# Recognition of an ABM domain by a nanobody

The target was an actinomycete protein containing an ABM (antibiotic biosynthesis monooxygenase) domain. Its binding site combined a helical surface with a neighboring hydrophobic pocket bordered by helices and strands. All structures and outcomes described here were computational predictions, not experimental measurements.

Target sequence: MHMIMNRIDVPAEDAKAFEATFMESMRATLDGVPGLRRSSLLRPTEEGQPYVSTMEFDSRAGFVAWLRSDSFKAAHSDREAPGMNTSSAIEQYEEIGTITG

Starting nanobody (VHH): EVQLVESGGGLVQPGGSLRLSCAASGFTFSKFVMSWVRQAPGKGLEWVAVISSDGSSTDYVDSVKGRFTISRDNAKKSLYLQMNSLRAEDTAVYYCARPRYSGIILPGDFSLVRGQGTLVTVSS

In silico complex, binder last:
Amino acid sequence: MHMIMNRIDVPAEDAKAFEATFMESMRATLDGVPGLRRSSLLRPTEEGQPYVSTMEFDSRAGFVAWLRSDSFKAAHSDREAPGMNTSSAIEQYEEIGTITG
Amino acid sequence: EVQLVESGGGLVQPGGSLRLSCAASGFTFSKFVMSWVRQAPGKGLEWVAVISSDGSSTDYVDSVKGRFTISRDNAKKSLYLQMNSLRAEDTAVYYCARPRYSGIILPGDFSLVRGQGTLVTVSS
């Protein structure tokens, strides 16, 4: 299993607007993505921690295929707007062990 | 140019009602989740309400639940806030807001675009 984590800094006053926007974007663009097992948005429980989004793919190849897909393009179609001047950390992991509890 | 223009603010007695409007232009309004935020005198910004892009889902800060109703008309590119049973603590500048981008799966930081605001004063 190949795991993607995206860490997103969100000011407290923007949190509800962010959550609504992100969940709508997930629902609109991630349903039916080949090889995507699960996607989640995690809210920080302590001040100063970022939001984390996760995507669990069957394989790294599934993630790479998604980056080239219409789903990915649809989720990022309005990037022409000026002022995109910060970055988030996008991290990839391979699962090497799991315990179901 | 993206523009958000709020209107409908004014002076009202406690227990009164006001309807705020926001006229949107320069973007595809129906693609965006929309919000109302407010700033009371000497305070920071507070989120008030949010509405999904198609209007099917809404949420409110607890202090206004049951009193305020957010709505939108995508054909008219307009966002509304119906405010009933107003209280002195509702005195604030109210802003219409949209996310900078409509999709955010692999974004940088999140931010909102706001209008210039409309003043609501609730006073005896």

Residues are numbered sequentially along each chain, not by an antibody scheme. The nanobody initially met the target helix from E13 to E24 with its framework and all three CDR loops, while CDR3 also reached the pocket around target F22, W66 and F72.

Each variant was built from and compared with the reference, the best design up to that point.

## 1. F110L

In CDR3, F110 lay against target V10, D14, A17 and F18. Its replacement by leucine was strongly disfavored by the calculation. No reliable binding geometry emerged, so the cause could only be inferred: leucine probably covered this patch less fully than the broad aromatic ring.

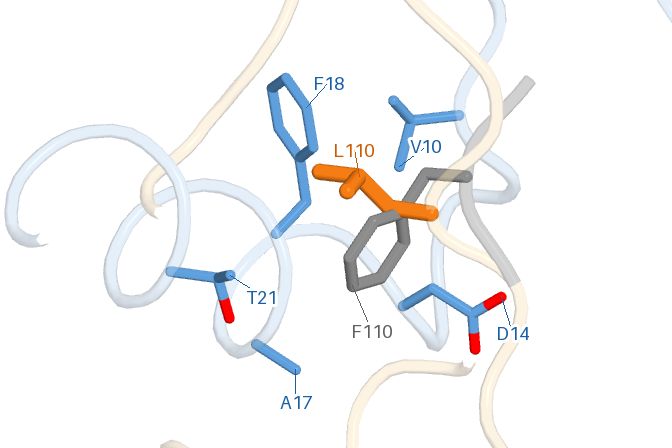
F110L overlaid on the reference pose, with the old side chain in gray, the new one in orange and target V10, D14, A17 and F18 in blue. Each close-up shows one of several predicted models, with close polar atoms joined by dashes; the text counts only contacts that most of the models share.

## 2. G103L

Leucine was next placed at G103, a CDR3 residue that only grazed target S25, A75, D78 and R79. Predicted binding was greatly reduced, and the variant could not be placed with confidence. The loop may have needed a backbone conformation accessible to glycine, or lacked room for a side chain.

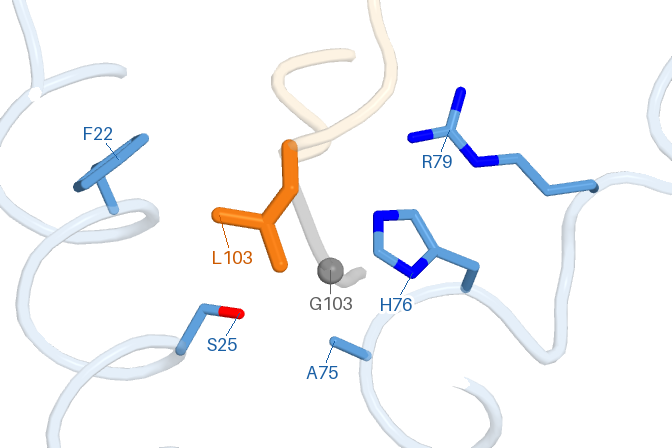
G103L overlaid on the reference pose near target S25, A75 and R79.

## 3. D109H

D109 of CDR3, which had no persistent target contact, became histidine. The variant was a better predicted binder and became the reference.

H109 hydrogen-bonded to target D9 and rested against P11. Removing a carboxylate near the acidic D9 plausibly relieved repulsion, while imidazole offered both a polar group and a packing surface. Elsewhere, binder D59 gained a salt bridge to target K16, binder Y101 left target D78, and binder I104 exchanged target F18 and T21 for S25 and L30.

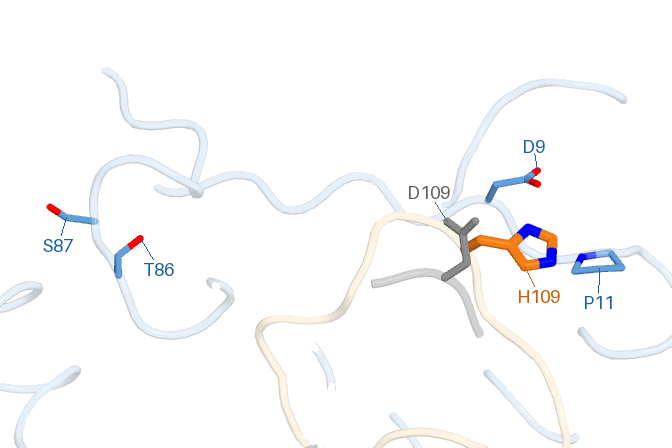
D109H beside target D9, P11, T86 and S87.

## 4. I105L

With CDR3 reseated in the new reference, I105 contacted target W66, F72 and I90, and its backbone hydrogen-bonded to H76. Exchanging it for leucine was predicted to stabilize the complex, and the edit was carried forward with D109H.

L105 kept those partners and added target F63 and a backbone hydrogen bond to R79, although the salt bridge from binder D59 was lost. Because the two side chains are isomers, shape was the likely cause: branching farther from the backbone seemed to suit the aromatic pocket.

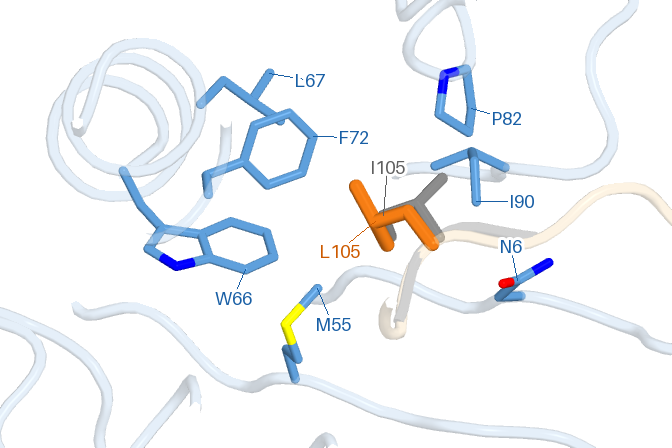
I105L among target W66, L67, F72 and I90.

## 5. L105W

Tryptophan then replaced L105, which sat among target F63, W66, F72 and I90. The calculation disfavored this edit. W105 retained target W66 and F72 but traded F63 and I90 for F22, L30 and packing against H76, with its backbone now bonded to N6. The indole was probably too large to sit where leucine had.

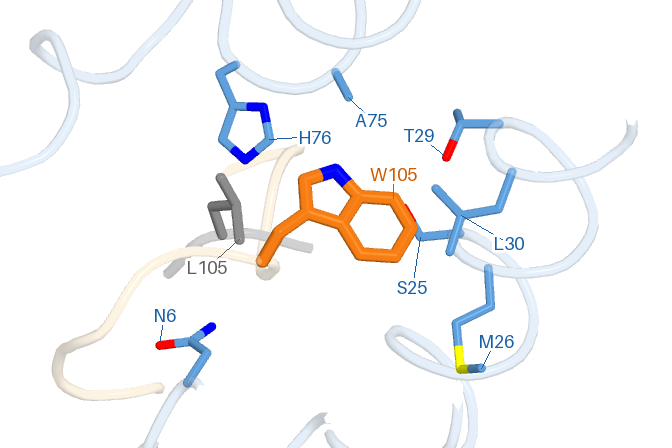
L105W with target N6, M26, L30 and H76.

## 6. F110Y

This edit added a hydroxyl to F110, which touched target V10, D14 and F18 and shared a backbone hydrogen bond with D9. Predicted binding was essentially unchanged, and the reference kept phenylalanine. Y110 made the same contacts. Together with F110L, this suggested that the ring mattered and the hydroxyl was merely tolerated.

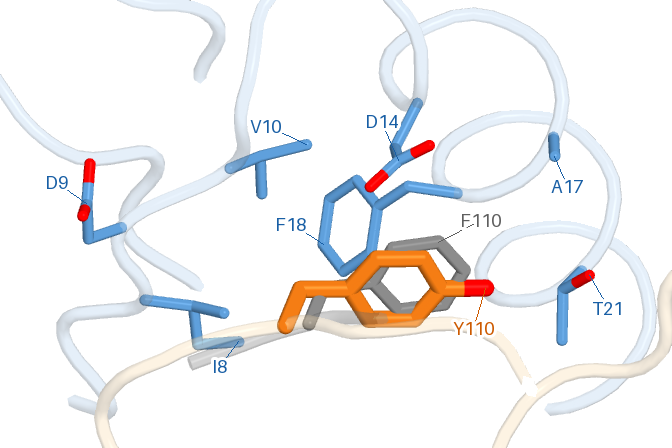
F110Y against target D9, V10, D14 and F18.

## 7. G108I

G108 in CDR3 formed a backbone-to-backbone hydrogen bond with target D9. Isoleucine here gave a poorer predicted binder. The bond disappeared, and I108 only brushed target I8, D9 and G83. A β-branched side chain probably hindered the close approach of the two main chains.

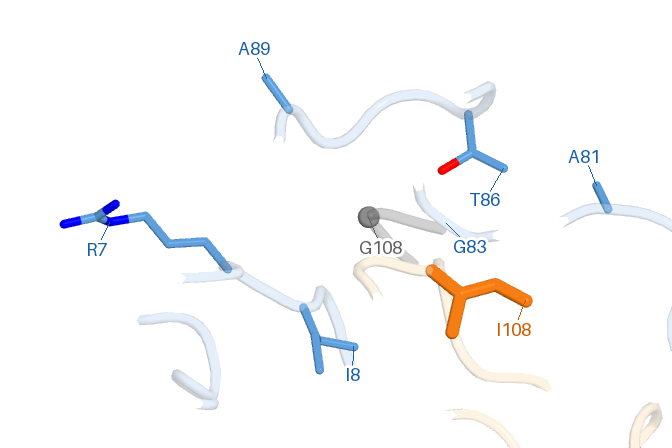
G108I near target R7, I8, G83 and T86.

## 8. L105F

Phenylalanine was substituted for L105, the neighbor of target F63, W66, F72 and I90. The edit was predicted to destabilize the complex. F105 contacted only target F22, and the backbone bonds to H76 and R79 were gone. As with tryptophan, a rigid ring apparently fitted poorly, despite the pocket's aromatic lining.

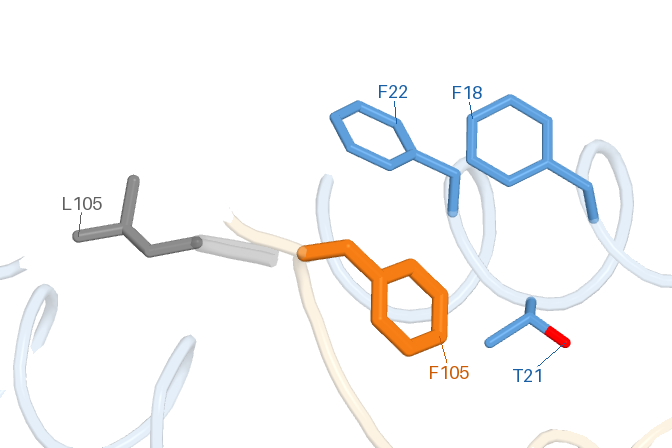
L105F near target F18, T21 and F22, with the reference binder overlaid on the variant's pose.

## 9. L106E

L106 of CDR3, which lay against target I8 and F22 and bonded to N6 through its backbone, was changed to glutamate. Predicted binding was sharply reduced.

E106 made only glancing contact with target N6 and H76. Binder R98 gained a salt bridge to target E80 and binder I104 a backbone bond to target N6, while binder Y101 left target R79. The gains apparently could not offset the lost hydrophobic packing, which a strongly hydrated carboxylate was ill suited to replace.

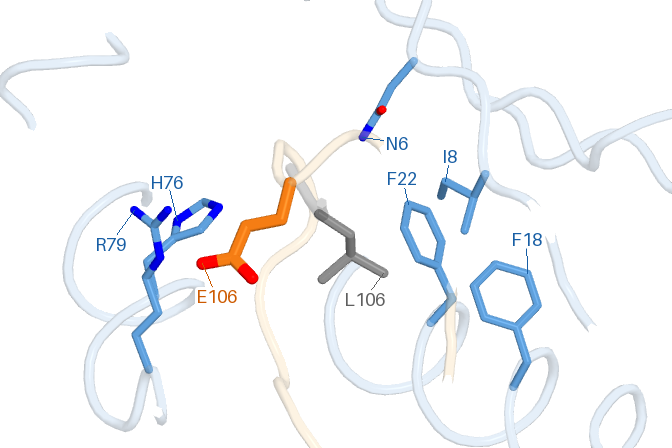
L106E with target N6, I8, F22 and H76.

## 10. I104F

In CDR3, I104 contacted target F22, S25, M26, L30 and W66, with a backbone bond to H76. Enlarging it to phenylalanine was disfavored by the calculation. Yet F104 preserved all of these interactions and added target A75 and a backbone bond to N6. The contacts did not explain the result, although crowding was possible.

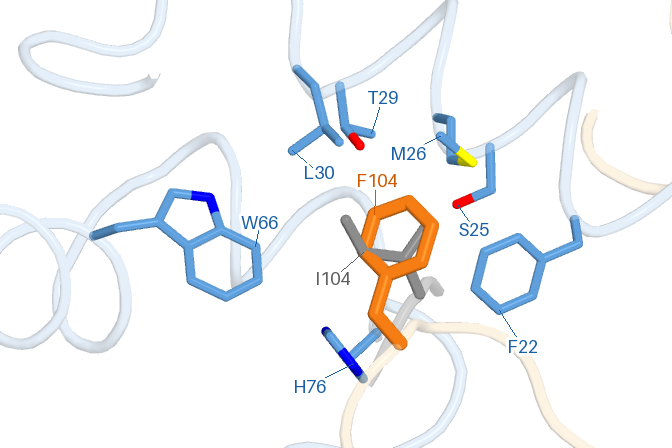
I104F among target F22, S25, M26, L30 and W66.

## 11. L106D

Aspartate took the place of L106 beside target I8 and F22. This variant was a poorer predicted binder than the reference.

D106 lost that packing and the bond to target N6, and merely skirted H76, R79, N85, T86 and S88. Nearby contacts shifted much as in L106E; in addition, binder I104 reached target A75 and binder V50 left target A20. Since aspartate resembles leucine in shape, the two acidic variants pointed to a need for nonpolar character.

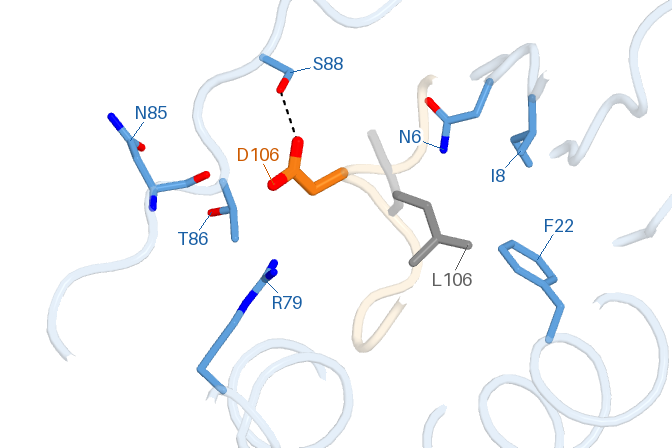
L106D with target N6, I8, F22, R79 and T86.

## 12. L105R

Arginine introduced a positive charge at L105, whose side chain met target F63, W66, F72 and I90. The calculation predicted a large destabilization of the complex.

The pose shifted, and R105 gave up the pocket contacts, bonding instead to target N6 and the backbone of H76. Binder L106 took over the contact with target I90. The cost of burying a guanidinium group probably drove the rearrangement.

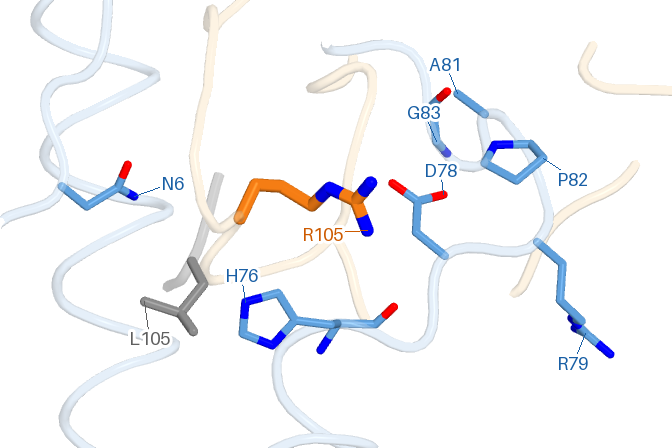
L105R near target N6, H76, D78 and R79.

## 13. S102K

S102 in CDR3 hydrogen-bonded to the backbone of target A75 and, through its own backbone, to D78. With lysine in its place, predicted binding was improved, and this variant became the reference.

K102 lost both bonds and only lightly touched target T21, S25, A75, H76 and D78. Binder P107 gained contact with target M84, and binder F110 with target T21, while binder Y101 and I104 lost target R79 and F22, respectively. These contacts offered no clear explanation; loop resettling or long-range attraction to acidic target residues may have contributed.

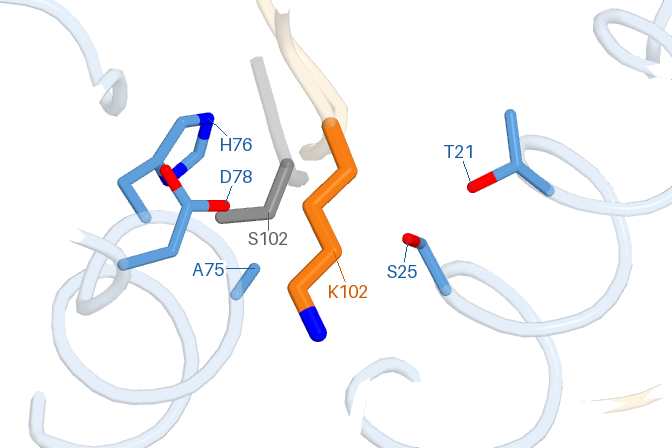
S102K beside target T21, S25, A75, H76 and D78.

## 14. L105D

L105, now contacting target W66, F72 and I90 with a backbone bond to H76, was changed to aspartate. The result was a much poorer predicted binder.

D105 instead touched target M84 and bonded to N6 through its backbone. Binder I104, L106 and L45 also lost target W66, I8 and E13, respectively. As with arginine, the pocket appeared to exclude a charged group, unsettling the surrounding interface.

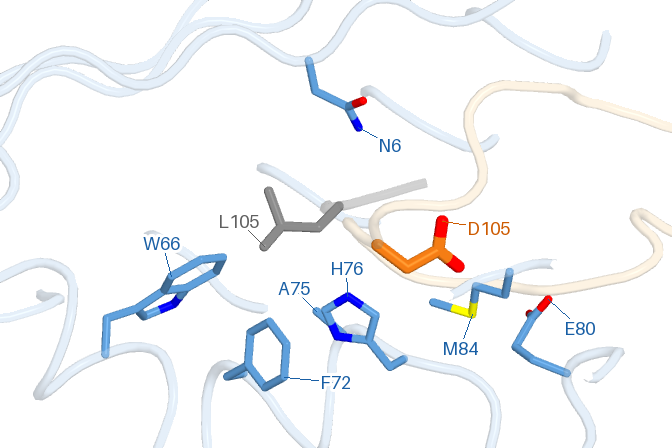
L105D with target N6, W66, F72 and M84.

## 15. S53T

In CDR2, S53 hydrogen-bonded to target E24 through both side chain and backbone. Threonine left predicted binding about the same and was not carried forward. T53 kept the side-chain bond and packed against E24 but lost the backbone bond. The retained hydroxyl and added packing probably made this an even exchange.

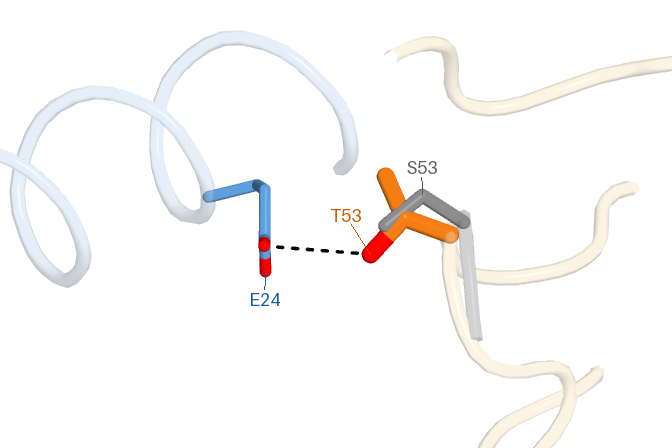
S53T next to target E24.

## 16. V33Q

V33 of CDR1, resting on target A20, T21 and E24, became glutamine. The calculation strongly disfavored the edit and gave no dependable pose. A longer, polar side chain may have been unable to fit where the compact valine met the helix.

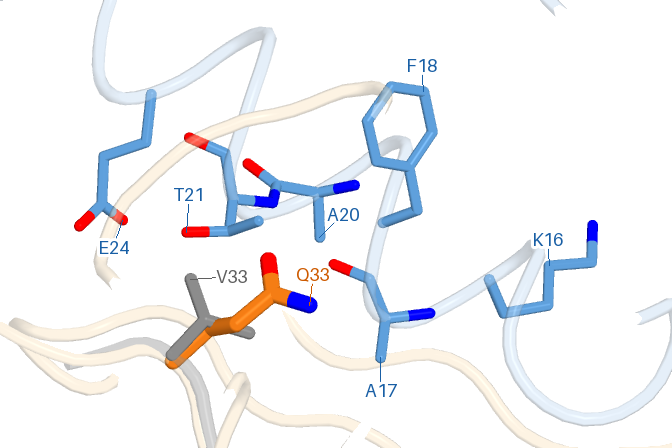
V33Q overlaid on the reference pose near target A20, T21 and E24.

## The final design and the target's preferences

The best design was S102K/I105L/D109H, a far better predicted binder than the starting nanobody, with a confidently modelled interface.

Final sequence: EVQLVESGGGLVQPGGSLRLSCAASGFTFSKFVMSWVRQAPGKGLEWVAVISSDGSSTDYVDSVKGRFTISRDNAKKSLYLQMNSLRAEDTAVYYCARPRYKGILLPGHFSLVRGQGTLVTVSS

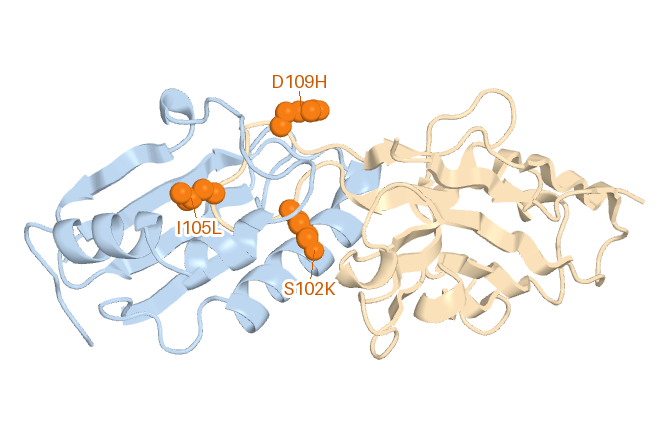
The final complex, with the target in pale blue, the binder in pale orange and the S102K/I105L/D109H side chains as orange spheres.

The predictions favored an aliphatic core in CDR3: I104 against target M26, L30 and W66, L105 against target W66, F72 and I90, and L106 against target I8 and F22. Along the target segment around D9, they favored glycine at binder position 108 for backbone pairing, histidine over aspartate at 109, and phenylalanine or tyrosine at 110. Facing the target helix, compact valine was preferred at binder position 33, and either serine or threonine served at 53. Lysine was favored over serine at 102, for uncertain reasons.

The calculations argued against charge at binder position 105, acids at 106, aromatic rings at 104 or 105, loss of the ring at 110, glutamine at 33, and bulky replacements for G103 or G108. Overall, predicted binding appeared to depend more on matching shape and polarity than on accumulating contacts.